Side-chain choices for a nanobody against a bacterial PAS domain

The site on this bacterial PAS domain-containing protein poses a mixed chemical problem. Aromatic and aliphatic side chains lie among acids, histidines and exposed loop backbone, so a binder has to cover greasy surface while satisfying the polar groups it takes away from water.

Target sequence: MFDNTFLESLLNSLKNPILFADTAHVVRYVNRAARRFYSGADELIGKSLLDCHNPRSCEIMQEVLERLAAGQDEELIVDSEKHRIYMRAVRDVDDRLIGYYERFEPPLGS

Starting nanobody (VHH) sequence: EVQLVESGGGVVQPGGSLRLSCAASGFTLRYYFMYWYRQAAGIERELIAAISTDGSTYYVDSVKGRFTISRDNSENTMYLQMNSLRAEDTGLYYCARAKINRGLGDPPNVDIWGQGTLVTVSS

The two are predicted to dock like this:
């Protein structure tokens, strides 16, 4: 049987971190990789990411979320030597935006 | 109230050892990336050591092999064991907590600093 326990096991088997925030920027889920990768992730659940970032980063997060709400599936937010990161929409079965997570790719030139 | 308090600094001869402590209150230390910085007179603070949530560590080349960062989760305290001390290790030593860093490879986004503890290495 593949229930919610199975799905959480699958998410915890991913190498990449999953830190999910809802449309109010409140963290609702972190997988095992995220607990290792983001400083303080274990204490973020229920807290707003806007309280954890500088004003410029908050501005970017809010602007990108508006574009995701308008239908965009993801947007490149970091492109550096260490990280290549997209802010990616999460949608329900009716295709409504319910939140987002950071989607990591290898940096260009790695 | 969230607080970091360093202790264990002092005067020591070259080749000597010191153990610094960083006691955390108001948060659970093991959930955060934690850092040691030092500041010599007339120089900006420099990162010297870090420990991640899974216990992985990082050291700058100048202290690698001589300094060891560790933590005791039951005491909510981080430590820096400093061996084979040199005159250039003299300075104020700070512990720091980062929030929302993406791995130890990124520059730390420090939101909490301790007050510092002085280490003097002189003959």
């Amino acid at each position: 049987m593949f229930d919610n326990t199975f799905l959480e096991s699958l998410l915890n088997s991913l190498k990449n971190p999953i830190l999910f925030a809802d449309t109010a920027h409140v963290v609702r889920y972190v997988n095992r990789a995220a607990r290792r990768f983001y400083s303080g992730a274990d204490e973020l659940i229920g807290k707003s990411l806007l309280d954890c970032h500088n004003p410029r980063s908050c501005e970017i997060m809010q602007e990108v979320l508006e574009r995701l709400a308008a239908g965009q599936d993801e947007e490149l937010i970091v492109d550096s030597e260490k990280h290549r990161i997209y802010m990616r929409a999460v949608r329900d079965v009716d295709d409504r935006l319910i939140g987002y997570y950071e989607r990591f790719e290898p940096p260009l030139g790695s | 109230e969230v607080q970091l308090v360093e202790s264990g600094g002092g005067v020591v001869q070259p080749g000597g050892s010191l153990r610094l402590s960083c006691a955390a209150s108001g948060f659970t230390l093991r959930y955060y990336f934690m850092y040691w910085y030092r500041q010599a007179a007339g120089i900006e603070r420099e990162l010297i050591a870090a420990i991640s949530t899974d216990g992985s560590t990082y050291y700058v080349d100048s202290v690698k092999g001589r300094f060891t960062i560790s933590r005791d989760n039951s005491e909510n305290t981080m430590y820096l064991q400093m061996n084979s001390l040199r005159a250039e290790d003299t300075g104020l030593y700070y512990c720091a907590r980062a929030k929302i860093n993406r791995g130890l490879g990124d520059p730390p986004n420090v939101d909490i600093w301790g007050q510092g503890t002085l280490v003097t290495v002189s003959s």

All structures here, and all gains, losses and ties, are computed rather than measured. Numbering is sequential along each chain and follows no antibody scheme.

At the start, the binder's CDR1 lies against the target stretch from Tyr38 to Glu43, and CDR2 touches the backbone of target Arg36. CDR3 hydrogen-bonds to target Ser39 and reaches the strands bearing His83, Ile85 and Glu102. Each design is made from the running best, initially this sequence, and compared with it.

Design 1. Per the model, p.Gly103Arg in CDR3 probably enhances recognition of the target by a wide margin. Glycine offers only a backbone hydrogen bond to target Phe37. Arginine lies against target Phe37, Tyr38, His83 and Ile85 and forms a salt bridge with Glu102. A long chain with a positive tip plausibly suits a hydrophobic patch beside an acid, although neighboring CDR3 contacts also rearrange. This becomes the running best.

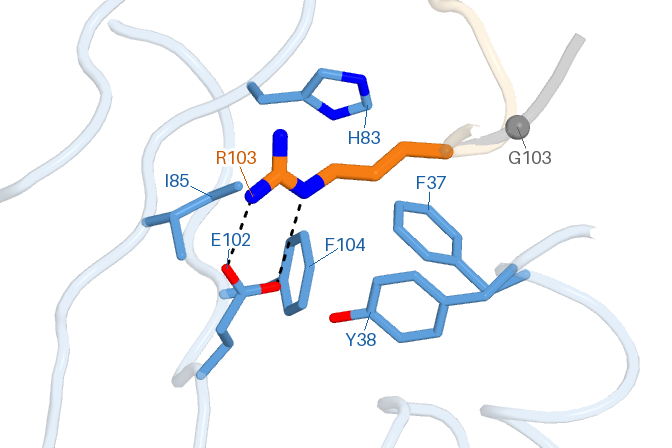
Binder p.Gly103Arg, with the old side chain gray, the new one orange, and target Phe37, Tyr38, His83, Ile85, Glu102 and Phe104 blue. Throughout, dashed lines are the polar contacts of just the one model drawn; the text goes by what most predictions agree on, which may be fewer bonds.

Design 2. Taken together, p.Asn101Tyr and p.Asp106Ser in CDR3 appear to favor binding in the model. Tyrosine keeps asparagine's backbone hydrogen bond to target Ser39 and its contacts with Leu44 and Cys52. It also reaches target Leu19, Tyr38, Leu49 and His53 and hydrogen-bonds to Glu102. Serine gives up aspartate's hydrogen bond to target His83. A better-filled pocket is the likely explanation, though this pair alone cannot assign credit. Both substitutions are carried forward.

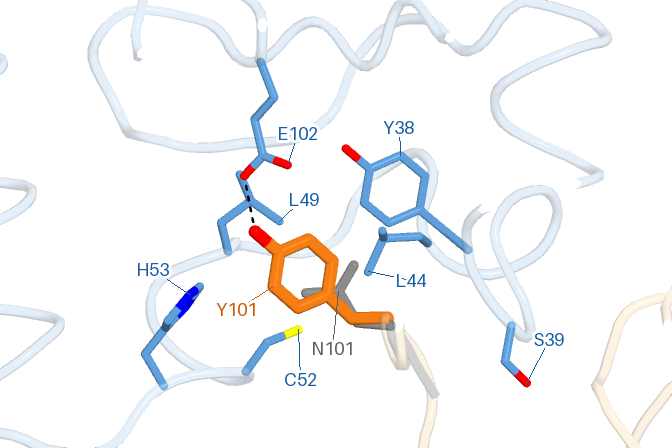
Binder p.Asn101Tyr among target Tyr38, Leu44, Leu49, Cys52, His53 and Glu102.

Design 3. Here's the takeaway for p.Phe33Ile in CDR1 with p.Tyr101Asn: predicted binding deteriorates sharply. In the running best, binder Phe33 rests on target Tyr38 and Ser39, while binder Tyr101 fills the leucine-lined pocket. Both rings are removed, and the variant cannot be placed reliably, so its contacts are unknown. Neither substitution is kept.

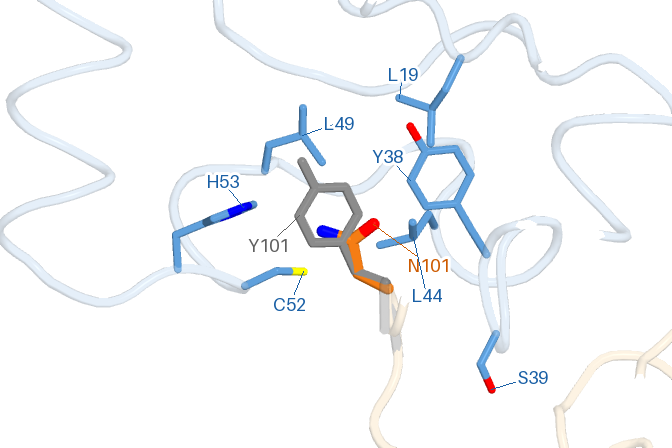
Binder p.Tyr101Asn with target Leu19, Tyr38, Leu44 and Leu49.

Design 4. Once p.Phe33Ile is made alone, the modelled interaction is severely undermined. Isoleucine retains the backbone hydrogen bond and packing with target Ser39 but loses Tyr38, and binder Tyr31 comes off target Asp42. A branched aliphatic group seems a poor replacement for a flat ring against tyrosine. The running best keeps Phe33.

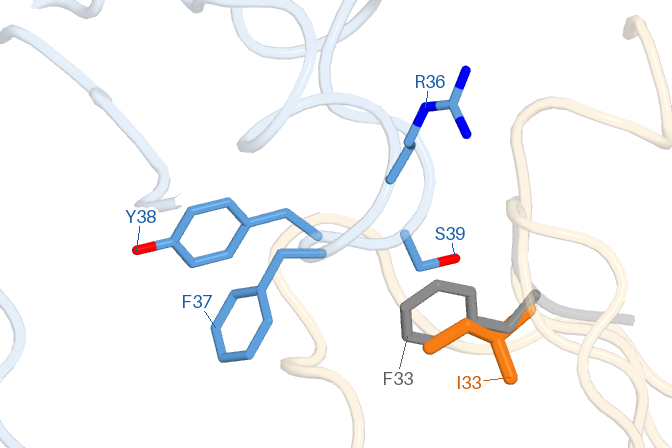
Binder p.Phe33Ile beside target Arg36, Phe37, Tyr38 and Ser39.

Design 5. If we introduce p.Ala98Tyr at the base of CDR3, we can expect much looser binding. Alanine only grazes target Ser39, and the tyrosine variant yields no trustworthy structure of the complex. The ring may crowd the interface or disturb the loop, but no contacts confirm that. Alanine stays.

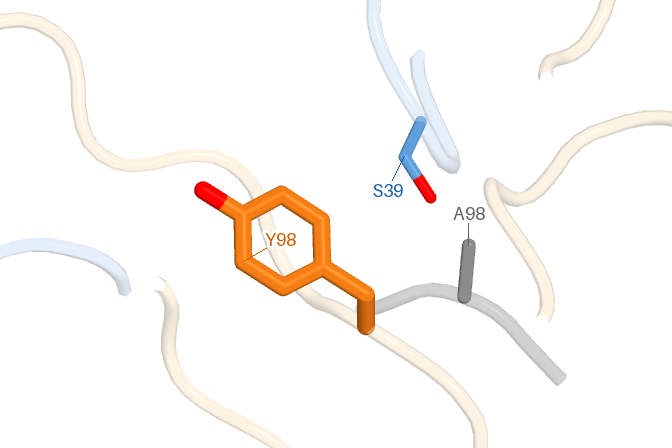
Binder p.Ala98Tyr near target Ser39.

Design 6. Should p.Phe33Met and p.Ala98Thr be made, recognition is predicted to deteriorate greatly. The pair removes the ring resting on target Tyr38 and adds a branched side chain near target Ser39. Either could be responsible, and the binding geometry is too uncertain to say more. Both are dropped.

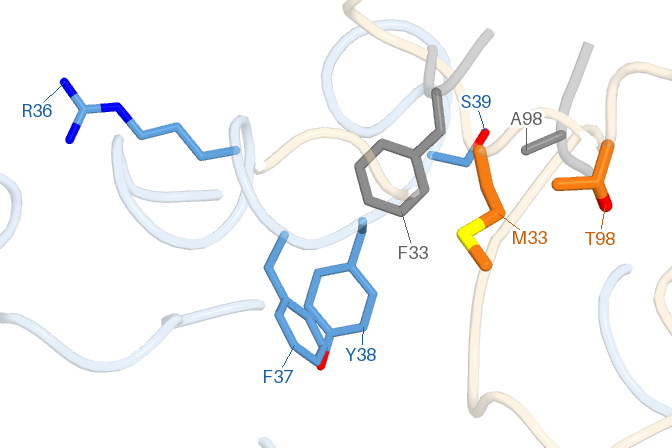
Binder p.Phe33Met and p.Ala98Thr with target Arg36, Phe37, Tyr38 and Ser39.

Design 7. Per the model, p.Tyr101Phe with p.Arg103Ile probably impairs recognition severely. No dependable complex emerges, but the chemistry is suggestive: the tyrosine hydroxyl and the arginine charge both serve target Glu102, and both are gone. Covering an acid with nonpolar groups is usually costly, though neither substitution's share is isolated here. The running best is unchanged.

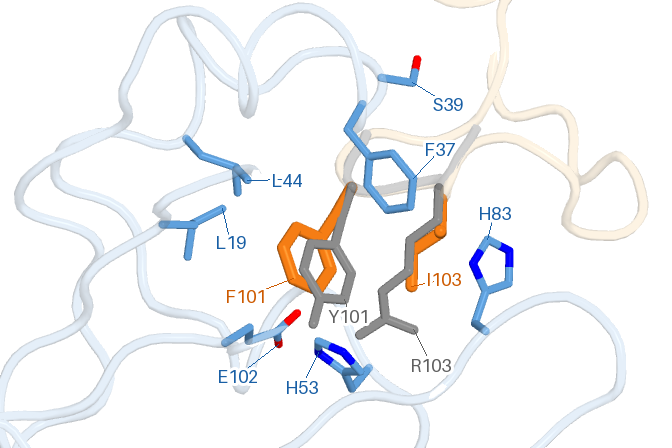
Binder p.Tyr101Phe and p.Arg103Ile with target Leu19, Phe37, Leu44, His83 and Glu102.

Design 8. Taken on its own, p.Phe27Leu in CDR1 appears to disfavor binding in the model. Phenylalanine merely brushes target Glu43, and leucine makes no consistent contact, so direct interactions explain little. Binder Tyr31 also loses its packing against target Asp42, which suggests that the ring helps shape CDR1. Phenylalanine is retained.

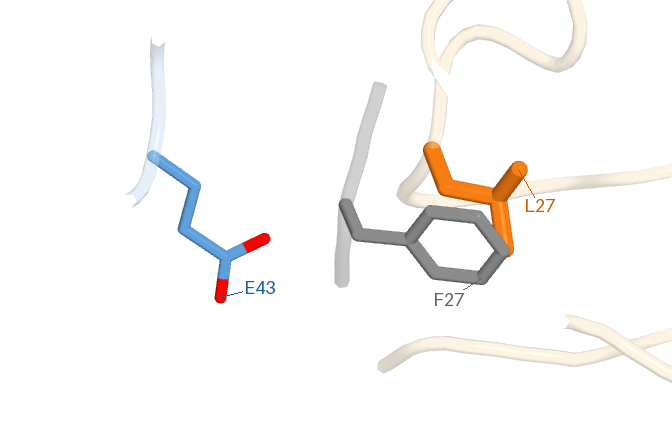
Binder p.Phe27Leu near target Glu43.

Design 9. The takeaway for p.Tyr101Asn alone is that predicted binding deteriorates sharply. Asparagine still bonds to the backbone of target Ser39 and touches Leu44 and Cys52, but it loses Leu19, Tyr38, Leu49, His53 and Glu102. Binder Ile100 also leaves target Lys47. This isolates the value of the tyrosine side chain and points to it as the source of the gain in design 2. Tyrosine stays.

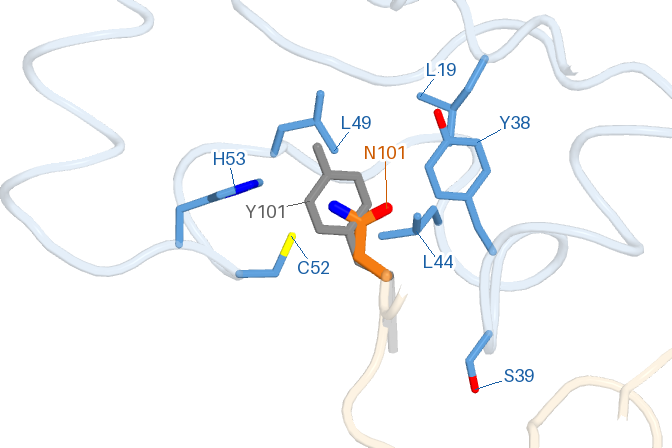
Binder p.Tyr101Asn among target Leu19, Tyr38, Ser39, Leu44, Leu49, Cys52 and His53.

Design 10. Once p.Tyr101His is made, the computed interaction is weakened. Histidine preserves the backbone bond and much of the packing but misses target Leu19 and Glu102, and binder Ile100 again loses target Lys47. The penalty is smaller than with asparagine, consistent with a shorter ring doing part of tyrosine's job. The substitution is not kept.

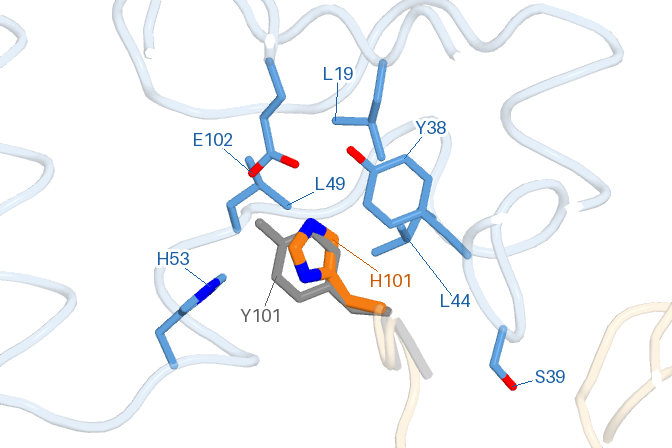
Binder p.Tyr101His with target Leu19, Tyr38, Leu44, Leu49, His53 and Glu102.

Design 11. If we introduce p.Phe33Thr, the prediction is much looser binding. The complex is too uncertain for its contacts to be read. Threonine branches near the backbone like isoleucine but is smaller and more polar, so it presumably cannot cover target Tyr38 either. The running best stands.

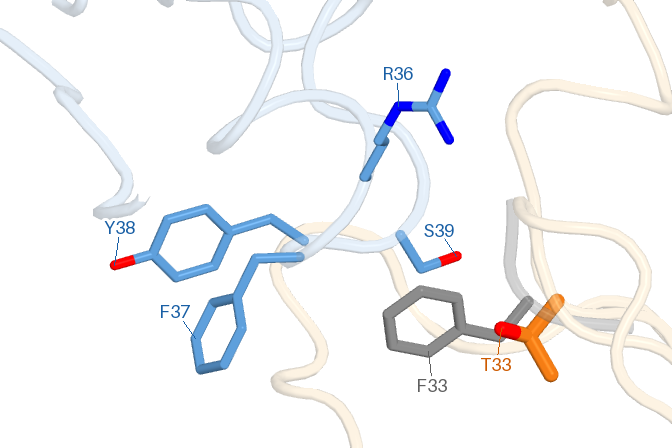
Binder p.Phe33Thr beside target Arg36, Phe37, Tyr38 and Ser39.

Design 12. Should p.Tyr31Arg be made in CDR1, recognition is expected to continue essentially unaltered. Arginine trades packing against target Asp42 and Glu43 for a salt bridge with Asp42, while the backbone hydrogen bond to Gly40 persists. The exchange seems even, perhaps because water competes for the charges. With no clear gain, tyrosine remains.

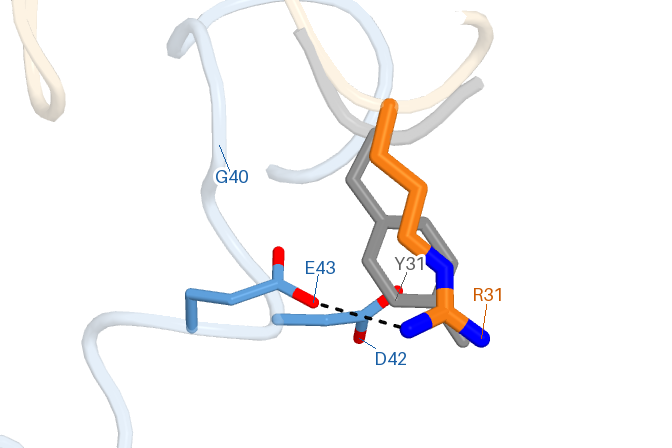
Binder p.Tyr31Arg with target Gly40, Asp42 and Glu43.

Design 13. Per the model, p.Tyr31Asn with p.Ser106Asp probably leaves recognition intact. Asparagine loses the packing against target Asp42 and Glu43 but keeps the backbone bond to Gly40, while aspartate restores the hydrogen bond to target His83. The effects may cancel, or both may be small. Neither substitution is carried forward.

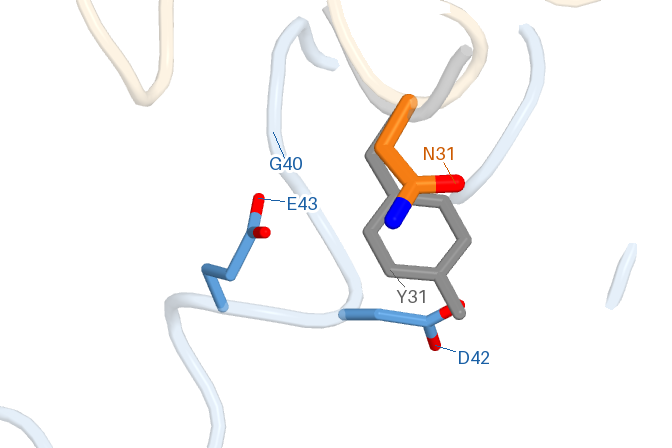
Binder p.Tyr31Asn with target Gly40, Asp42 and Glu43.

Design 14. Taken as a pair, p.Thr53Ser in CDR2 and p.Lys99Arg in CDR3 appear binding-neutral in the model. In the running best, threonine hydrogen-bonds to the backbone of target Arg35, and serine, which also has a hydroxyl, does the same. Lysine only skims target Ser39 and Cys52, and arginine skims Ser39 alone. Little changes chemically, and the running best stays.

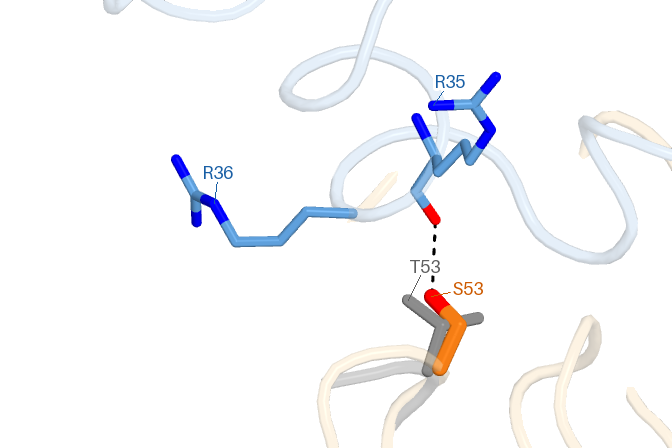
Binder p.Thr53Ser beside target Arg35 and Arg36.

Design 15. Here's the takeaway for p.Tyr32Arg in CDR1 with p.Tyr101Asn: computed binding deteriorates greatly. Binder Tyr32 normally lies against target Gly40 and Glu43 and hydrogen-bonds to the latter, but this variant has no reliable placement for comparison. Because p.Tyr101Asn is already very costly alone, the result says little about the arginine. Both are discarded.

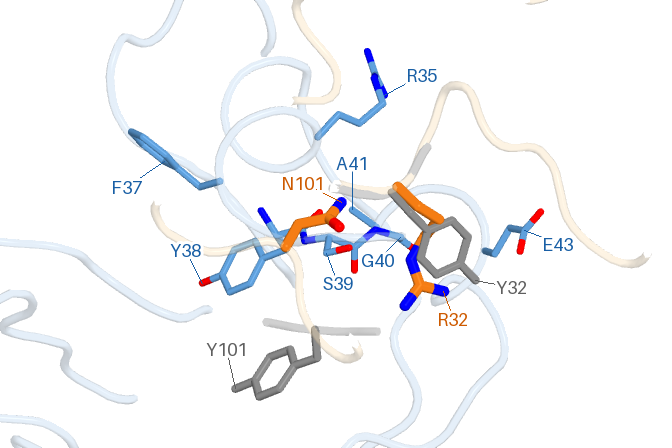
Binder p.Tyr101Asn and p.Tyr32Arg, overlaid on the earlier design's pose, with target Tyr38, Ser39, Gly40 and Glu43.

Design 16. Once p.Phe33Ser is made, the predicted interaction is badly undermined. The model settles on no convincing arrangement. Serine is small and polar, so lost packing against target Tyr38 is again the likely cause. Phenylalanine is kept.

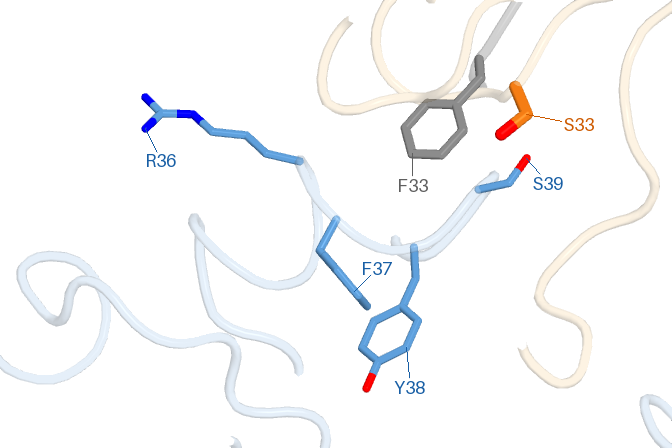
Binder p.Phe33Ser beside target Arg36, Phe37, Tyr38 and Ser39.

The best overall is design 2, which carries p.Asn101Tyr, p.Gly103Arg and p.Asp106Ser. It is predicted to bind far better than the start, and its interface is modelled with confidence.

Final sequence: EVQLVESGGGVVQPGGSLRLSCAASGFTLRYYFMYWYRQAAGIERELIAAISTDGSTYYVDSVKGRFTISRDNSENTMYLQMNSLRAEDTGLYYCARAKIYRRLGSPPNVDIWGQGTLVTVSS

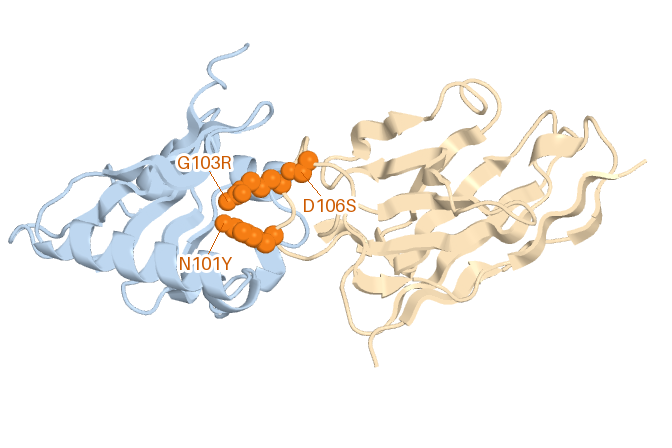
The whole final complex, with the target pale blue, the binder pale orange, and side chains that differ from the start as orange spheres.

So what does this target want? The predictions favor CDR3 side chains that cover hydrophobic surface and also offer target Glu102 a polar partner. Binder Tyr101 does this in the pocket lined by target Leu19, Leu44 and Leu49, where histidine fares worse and asparagine much worse. Binder Arg103 does it across target Tyr38, His83 and Ile85. In CDR1, they favor phenylalanine at position 33 against target Tyr38, and at position 27, possibly for loop support.

Around that core, binder Tyr32 and Ile100 add packing near target Gly40 and Glu43. The backbones of binder Phe33, Tyr101 and Arg102 hold target Ser39, and that of binder Leu104 bonds to target Phe37 and His83. Binder position 31 looks tolerant, with its backbone bond surviving each substitution. Positions 53, 99 and 106 also seem permissive, though they are only changed in pairs.

The predictions argue against small or beta-branched residues at binder position 33, a bulky ring at 98, and making 101 and 103 nonpolar together.